The target is a ribosomal protein S18 acetylase RimI-like enzyme from Burkholderia.

Target sequence: MNRSIVHDTPNPLIVHARTIPACTEHLDYFFGLYRGLLSGYFRQTLGWDDTFRRAAFRLSYPIDRCIAIVVESDDPCGVLVTQPHGDKAIEIALLLIDPAFQCKGIGMQVLQQVCDVASDSRLDVRLQTFRLNERASRFYRRHGFEIVDEDENYLFFCKRYIKTSA

Starting binder sequence: MTRAEELFKKIEELLKEIKESGVDSGTRKRLYEIVLALNELMDISLSDPEAKKLFKKISKKVKSQLKEQFKNNKDFKKYEYFFPF

Here is the predicted structure of the unmutated complex.
């Protein structure tokens, strides 16, 4: 620990988010995050049935396609799923951070990693969020995402890759 | 007939009904049943190679048909975010 870095605060609470492949033991935890963070929005729009949503979750986000977000230990604090969106974009299908770990820059670090990889491959990044989820909307706009479409339930965001100066 | 084969056949029948009926009062229930059947077949496929072949085949068929129907039918599109495709 170096106390001389006051104005360059590597804030002792700055955690370094890493990603590792998920395993079967993580499934209940990830669905718990999904249910806890999103079920309220589902109930206000499309409805929520726990049995159906668990089955749909497992099909949408097969555990072998999930990426566990970790910080100090290999115990997950979040989940990431990405997938191709045509040949010009990557979709962030799921990005959830455990409430106990929010406001520590973890979501921002993971999002930046995805965006950097996409930009290196000349791919845009796309995602959607519930219209009612204003906190998520502000988060993505703050990170360079623009709304490119919407419907009664969702906003659709896109962040264009950074073209080299030509 | 194995349980995996029963599930495969059930999903095929539900897909055929959706294709033939279009959007009607039973559409939500049929789509619900497809998701539950796919999930059970996925579970069987974890330990049974023949079930794994069936799961891969029917999953591709479900995704292809439903994506086409979501794209081409305004009344069907409202189910797009209900389903895991």
């Amino acid at each position: 620990m170096n106390r001389s870095i006051v104005h360059d605060t590597p804030n002792p609470l700055i955690v370094h988010a890493r990603t590792i492949p998920a395993c079967t033991e993580h499934l209940d935890y990830f669905f718990g995050l999904y249910r806890g963070l999103l079920s309220g929005y589902f109930r206000q729009t499309l409805g929520w049935d726990d049995t159906f949503r668990r089955a749909a979750f497992r099909l949408s986000y097969p555990i072998d396609r999930c990426i566990a977000i970790v910080v100090e230990s290999d115990d997950p604090c979040g989940v990431l799923v990405t997938q191709p969106h045509g040949d010009k974009a990557i979709e962030i299908a799921l990005l959830l951070i455990d409430p106990a770990f929010q406001c520590k820059g973890i979501g921002m670090q993971v999002l930046q990693q995805v965006c950097d990889v996409a930009s290196d491959s000349r791919l845009d990044v796309r995602l959607q969020t519930f219209r009612l989820n204003e906190r998520a909307s502000r988060f993505y706009r703050r990170h360079g995402f623009e709304i490119v479409d919407e419907d009664e339930n969702y906003l659709f965001f896109c962040k264009r890759y950074i073209k080299t100066s030509a | 007939m194995t349980r995996a084969e029963e599930l495969f056949k059930k999903i095929e029948e539900l897909l055929k009904e959706i294709k033939e009926s279009g959007v009607d009062s039973g559409t939500r229930k049929r789509l619900y049943e497809i998701v539950l059947a796919l999930n059970e077949l996925m579970d069987i496929s974890l330990s049974d190679p023949e079930a794994k072949k069936l799961f891969k085949k029917i999953s591709k068929k479900v995704k292809s048909q439903l994506k086409e129907q979501f794209k081409n039918n305004k009344d069907f599109k409202k189910y797009e975010y209900f389903f895991p495709f």

All structures and outcomes described here are predictions from a model, and none has been checked by experiment.

## Mutant 1: valine 35

The substitution p.Val35Gln changes a residue in the binder's second helix that rests against target Phe52, Ala55 and Ala56. The mutant ranks far worse than the starting design, which remains the parent sequence. The model finds no convincing way to dock it, probably because a longer, polar side chain suits this nonpolar patch poorly.

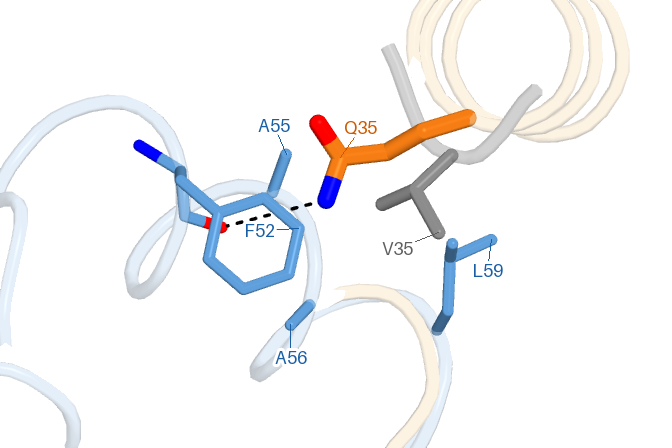
p.Val35Gln beside target Phe52, Ala55, Ala56 and Leu59, with the old side chain gray, the new one orange and target residues blue. Throughout, dashed lines are the polar contacts of just the one model drawn; the text goes by what most predictions agree on, which may be fewer bonds.

## Mutant 2: positions 32, 35 and 59

Here p.Tyr32Lys, p.Val35Ala and p.Ser59Ala come together. Binder Tyr32 lies against target Asp49 and Phe52, next to the Val35 patch, while binder Ser59 has no lasting contact. Predicted binding is weaker. Lys32 forms a salt bridge with target Asp49 and still meets Phe52, but Ala35 no longer reaches target Ala55 or Ala56. Thinner packing may outweigh the new charge pair.

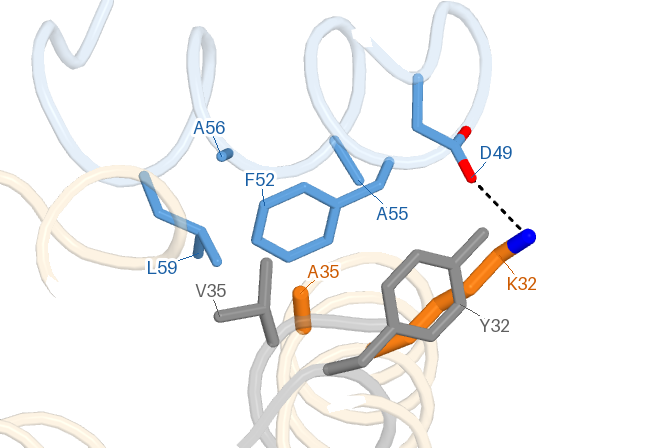
p.Val35Ala and p.Tyr32Lys with target Asp49, Phe52, Ala55, Ala56 and Leu59.

## Mutant 3: phenylalanine 55

In the binder's third helix, p.Phe55Arg replaces a ring that sits on target Leu59. By the model, this mutant is much less likely to bind. Arg55 makes no stable contact with the target, suggesting that a flexible, charged side chain cannot cover the leucine as the ring does.

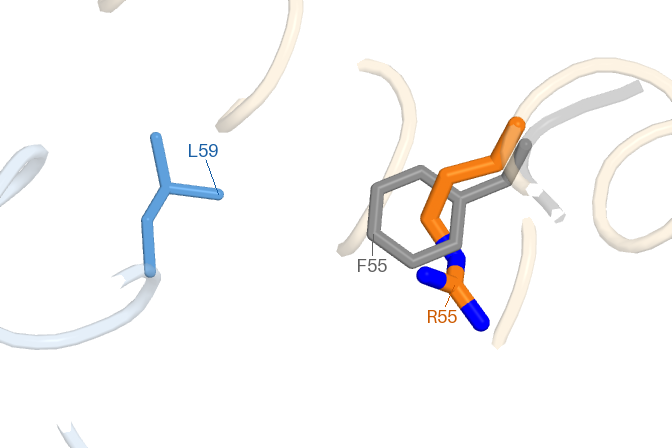
p.Phe55Arg and target Leu59.

## Mutant 4: position 35 again

With p.Val35Ile, the side chain facing target Phe52, Ala55 and Ala56 grows by one carbon. The change is computed to be unfavorable. Ile35 keeps those contacts and adds target Leu59, but binder Tyr81 and Phe82 lose their hydrogen bonds to target Asp151 and Arg53, respectively. The extra bulk may nudge the binder out of place.

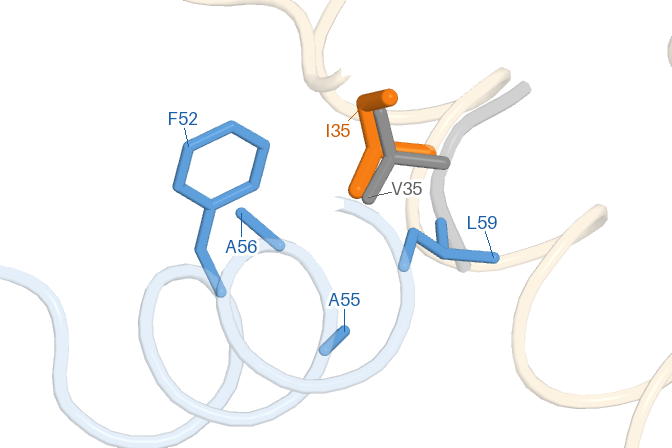
p.Val35Ile among target Phe52, Ala55, Ala56 and Leu59.

## Mutant 5: positions 39, 81 and 83

This mutant combines p.Asn39Ala, p.Tyr81Asp and p.Phe83Trp. Binder Asn39 touches target Ala55 and hydrogen-bonds to Arg58. Binder Tyr81 meets target Leu46, Tyr154 and Asp151, and binder Phe83 has no regular partner.

The ranking is essentially unchanged, and the parent sequence stays. Ala39 lies against target Ala55 and Leu59, Asp81 keeps only Leu46, and Trp83 remains unengaged. New packing, of binder Leu36 on target Thr51 and binder Phe85 on target Leu59, may offset the losses.

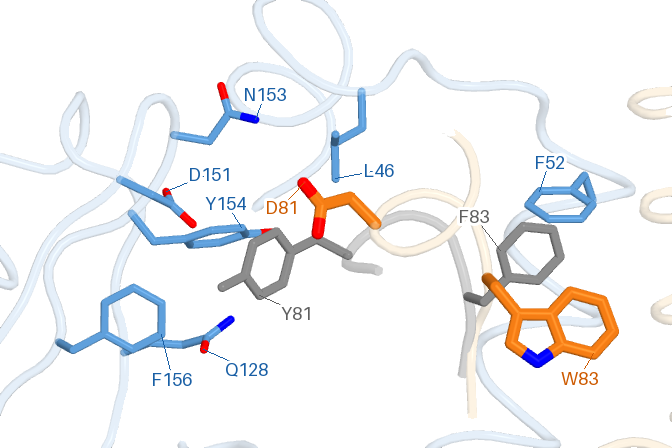
p.Tyr81Asp and p.Phe83Trp with target residues including Leu46, Phe52, Asp151 and Tyr154.

## Mutant 6: positions 36, 38 and 83

Next come p.Leu36Ala, p.Leu38Val and p.Phe83Ile. Binder Leu36 only grazes target Thr51, Phe52 and Ala55, binder Leu38 leans on target Leu59, and binder Phe83 has no steady contact. Predicted binding is far weaker, with no reliable bound arrangement. Shrinking all three side chains could loosen the interface or the binder's own fold.

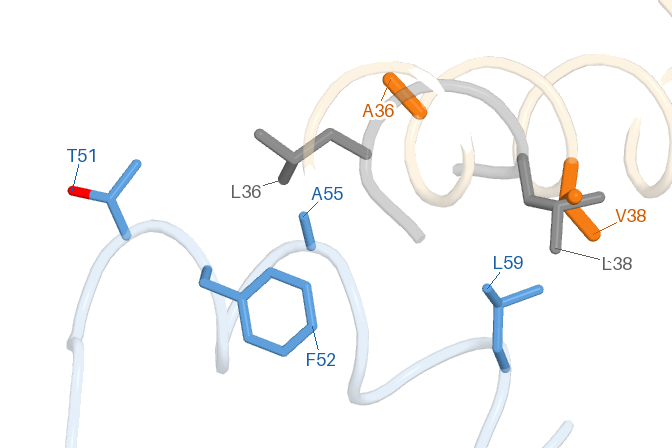
p.Leu38Val and p.Leu36Ala near target Thr51, Phe52, Ala55 and Leu59.

## Mutant 7: positions 43, 55 and 83

The substitutions are p.Asp43Gly, p.Phe55Trp and p.Phe83Tyr. Binder Asp43 pairs with target Arg58, binder Phe55 covers target Leu59, and binder Phe83 is unengaged. The mutant ranks far worse, and the model cannot place it with confidence. Glycine removes a salt bridge and tends to destabilize helices, while tryptophan may be too large, so either could contribute.

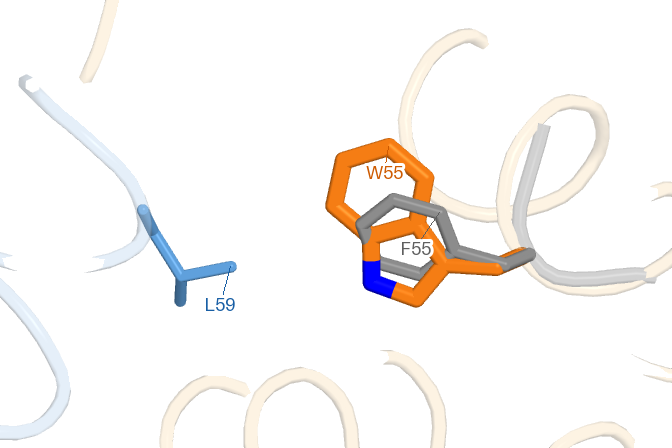
p.Phe55Trp by target Leu59, with the mutant overlaid on the parent's pose.

## Mutant 8: phenylalanine 82

In the binder's fourth helix, p.Phe82Val alters a residue that contacts target Phe52 with its ring and Arg53 through a backbone hydrogen bond. The model finds binding less likely. Val82 still touches target Phe52, but the hydrogen bond goes, and binder Tyr81 lets go of target Asp151 and Tyr154. A short, branched side chain may be too small to seat this end of the binder.

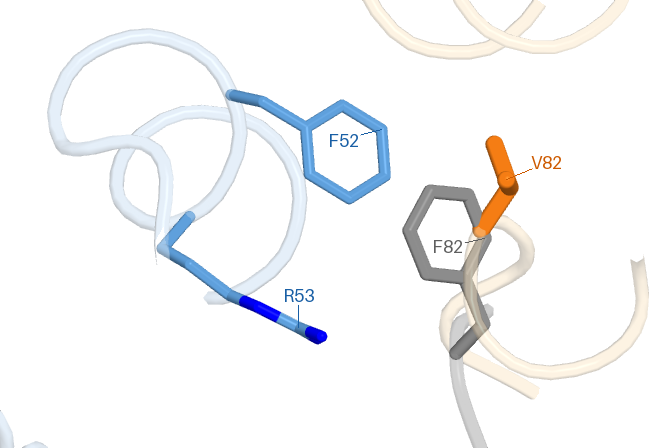
p.Phe82Val with target Phe52 and Arg53.

## Mutant 9: positions 35, 39 and 43

Here p.Val35Ile joins p.Asn39Lys and p.Asp43Lys. Binder Val35 occupies the nonpolar patch, while binder Asn39 and Asp43 both engage target Arg58. The set is computed to be highly unfavorable and yields no dependable complex. Ile35 is already a handicap alone, and the lysines probably add repulsion from the target's arginine.

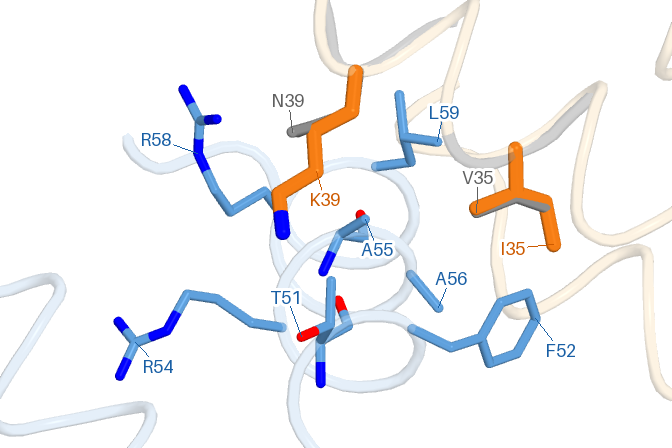
p.Asn39Lys and p.Val35Ile overlaid on the parent's pose, near target residues including Phe52, Arg54, Ala55 and Arg58.

## Mutant 10: asparagine 39

On its own, p.Asn39Leu replaces the amide that touches target Ala55 and hydrogen-bonds to Arg58. Predicted binding is much weaker. Leu39 contacts target Ala55, Arg58 and Leu59 but cannot make that hydrogen bond, and binder Tyr32 and Val35 lose target Asp49 and Ala56, respectively. Since alanine passes in mutant 5, the trouble may be nonpolar bulk as much as the missing bond.

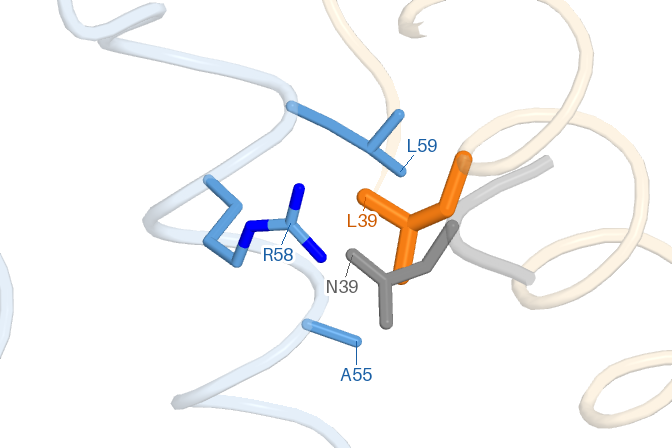
p.Asn39Leu with target Ala55, Arg58 and Leu59.

## Mutant 11: position 39 again

The substitution p.Asn39Glu puts an acid at the same spot, beside target Ala55 and Arg58. The mutant ranks better and becomes the parent sequence. Glu39 keeps the Ala55 contact and forms salt bridges with target Arg54 and Arg58, so complementary charge is the likely reason. Binder Phe82 loses its backbone hydrogen bond to target Arg53, which suggests that bond is dispensable.

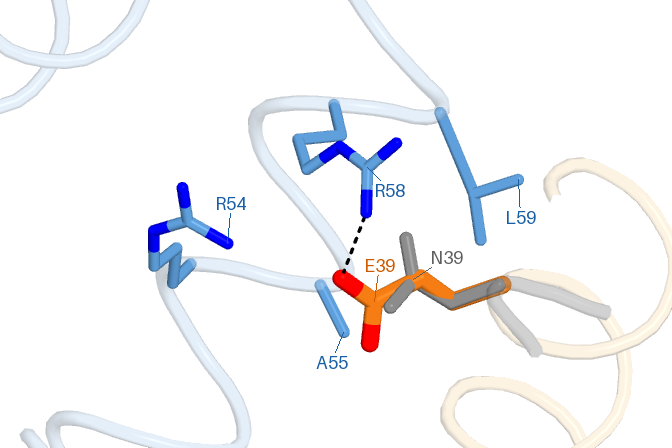
p.Asn39Glu with target Arg54, Ala55, Arg58 and Leu59.

## Mutant 12: glutamate 39

Now p.Glu39Met exchanges the partner of target Arg54 and Arg58 for an uncharged side chain of similar length. By the model, it is less likely to bind than the new parent. Met39 lies along target Ala55, Arg58 and Leu59, but the salt bridges are gone. This supports the idea that glutamate's charge matters more than its reach.

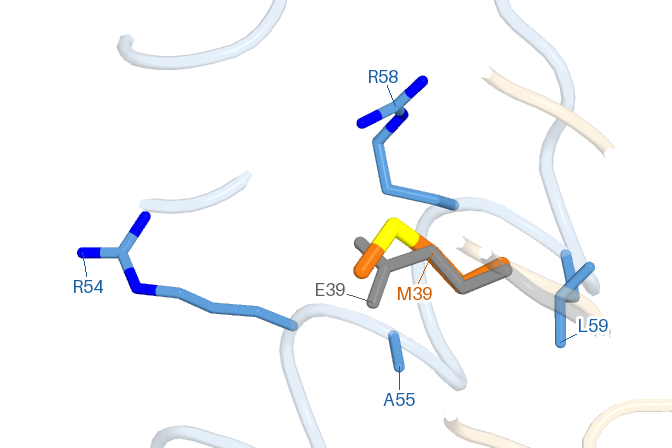
p.Glu39Met with target Arg54, Ala55, Arg58 and Leu59.

## Mutant 13: positions 42, 81 and 82

This mutant carries p.Met42Arg, p.Tyr81Asp and p.Phe82Leu. Binder Met42 rests on target Arg58 and Leu59. In the current parent, Tyr81 meets target Leu46, Arg53, Asp151 and Tyr154, and Phe82 meets target Phe52.

It ranks far worse. Arg42 leaves target Arg58 for Pro62 while keeping Leu59, Asp81 disengages, and Leu82 holds on to target Phe52. Binder Glu39 also loses its bridge to target Arg54. A positive charge beside Arg58 is a plausible cause, though it is not tested alone.

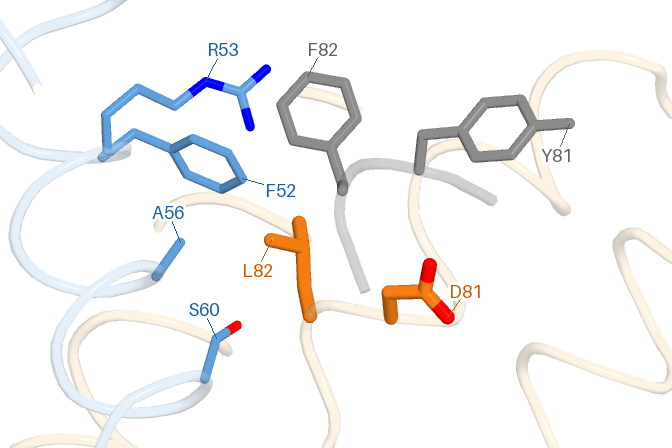
p.Tyr81Asp and p.Phe82Leu near target Phe52, Arg53, Ala56 and Ser60, with the parent overlaid on the mutant's pose.

## Mutant 14: positions 36, 43 and 82

Here p.Leu36Trp and p.Asp43Trp accompany p.Phe82Val. Binder Leu36 brushes target Thr51 and Ala55, binder Asp43 bridges to target Arg58, and binder Phe82 contacts target Phe52. Predicted binding falls sharply, and no credible pose emerges. The mutant gives up a salt bridge, adds two bulky rings and repeats a valine that fares poorly alone, so the blame may be shared.

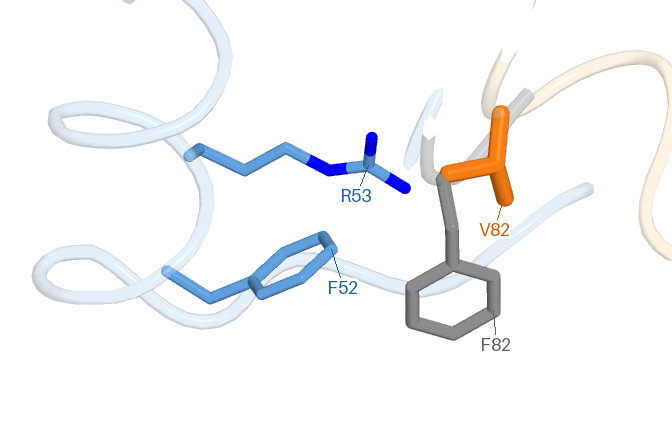
p.Phe82Val with target Phe52 and Arg53, the mutant overlaid on the parent's pose.

## Mutant 15: positions 28, 31 and 38

The substitutions p.Arg28Lys, p.Leu31Met and p.Leu38Phe all fall in the binder's second helix. Arg28 and Leu31 lightly touch target Leu46 and Phe52, respectively, and Leu38 sits against target Leu59. The combination is computed to be unfavorable. Lys28 loses its faint contact, while Met31 and Phe38 keep the same partners. These small differences do not explain the result.

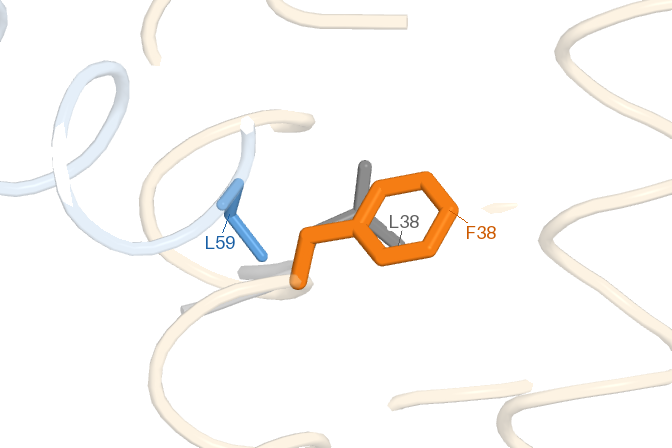
p.Leu38Phe and target Leu59.

## Mutant 16: asparagine 73

In a binder loop, p.Asn73Asp changes a residue with no lasting target contact. The mutant ranks about level with the parent and is not kept. Asp73 has no partner either, so the added charge presumably sits too far away to matter.

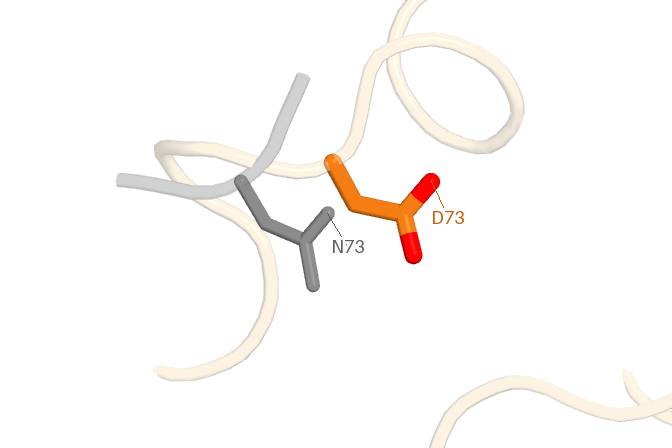
p.Asn73Asp, with no target residue near enough to draw.

## Mutant 17: positions 36, 45 and 82

This mutant brings together p.Leu36Tyr, p.Ser45Ala and p.Phe82Leu. Binder Leu36 skims target Thr51 and Ala55, binder Ser45 has no steady contact, and binder Phe82 lies on target Phe52.

Predicted binding is stronger, and all three substitutions pass into the parent sequence. Tyr36 settles against target Thr51, Phe52 and Ala55 and hydrogen-bonds to the Phe52 backbone. Leu82 keeps target Phe52, Ala45 stays out of contact, and binder Glu39 gives up target Arg54. The tyrosine's new contacts are suggestive, but no mutant separates its effect from the others.

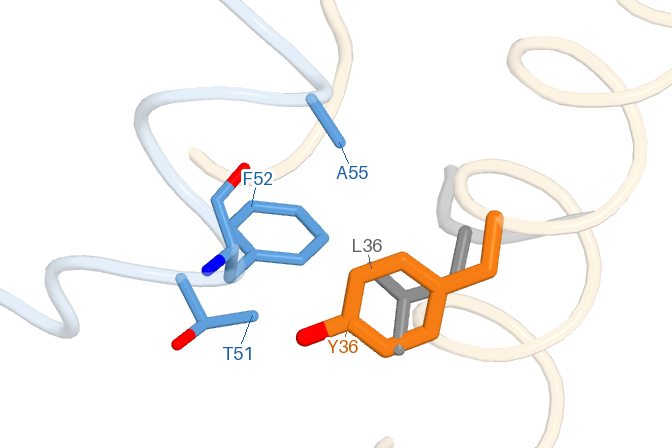
p.Leu36Tyr with target Thr51, Phe52 and Ala55.

## Mutant 18: glutamate 33

The substitution p.Glu33Gly removes a side chain in the binder's second helix that has no stable target contact. The model rates this mutant much less likely to bind, so the parent stands. Gly33 makes no contact either, but binder Tyr36 loses its hydrogen bond to the target Phe52 backbone. Glycine may loosen the helix that presents the tyrosine.

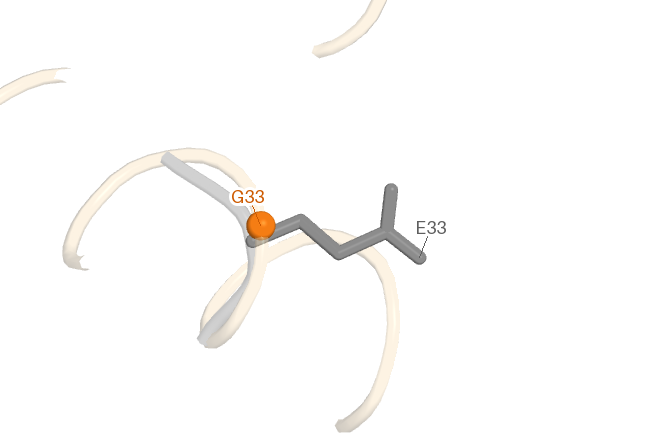
p.Glu33Gly, with no target residue close enough to show.

## What the predictions favor

The best design is mutant 17, which ranks far better than the start and has a confidently modelled interface. It carries p.Leu36Tyr, p.Asn39Glu, p.Ser45Ala and p.Phe82Leu.

Final binder sequence: MTRAEELFKKIEELLKEIKESGVDSGTRKRLYEIVYALEELMDIALSDPEAKKLFKKISKKVKSQLKEQFKNNKDFKKYEYLFPF

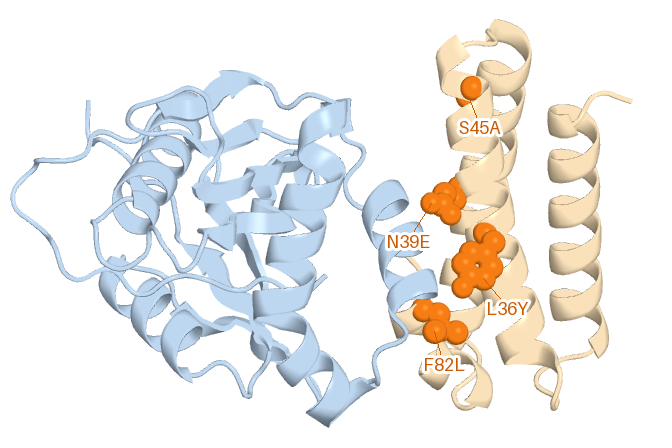
The final complex, with the target pale blue, the binder pale orange and side chains that differ from the start as orange spheres.

The predictions favor close nonpolar packing along the target helix that carries Phe52, Ala55, Ala56 and Leu59. Valine suits binder position 35 better than glutamine or isoleucine. Binder Leu38, Met42, Phe55 and Pro84 surround target Leu59, while binder Tyr32, Tyr36 and Leu82 meet target Phe52, with the tyrosines adding hydrogen bonds. Binder Tyr81 reaches target Leu46 and Arg53, though one combination tolerates its replacement.

Beside target Arg58, the model prefers acids, namely binder Glu39 and Asp43. It disfavors bulky nonpolar residues at binder position 39, arginine at 55 and valine at 82. Combinations that put positive charge near target Arg58 also fare badly, as does glycine in the binder's second helix, even at a position that makes no steady contact with the target.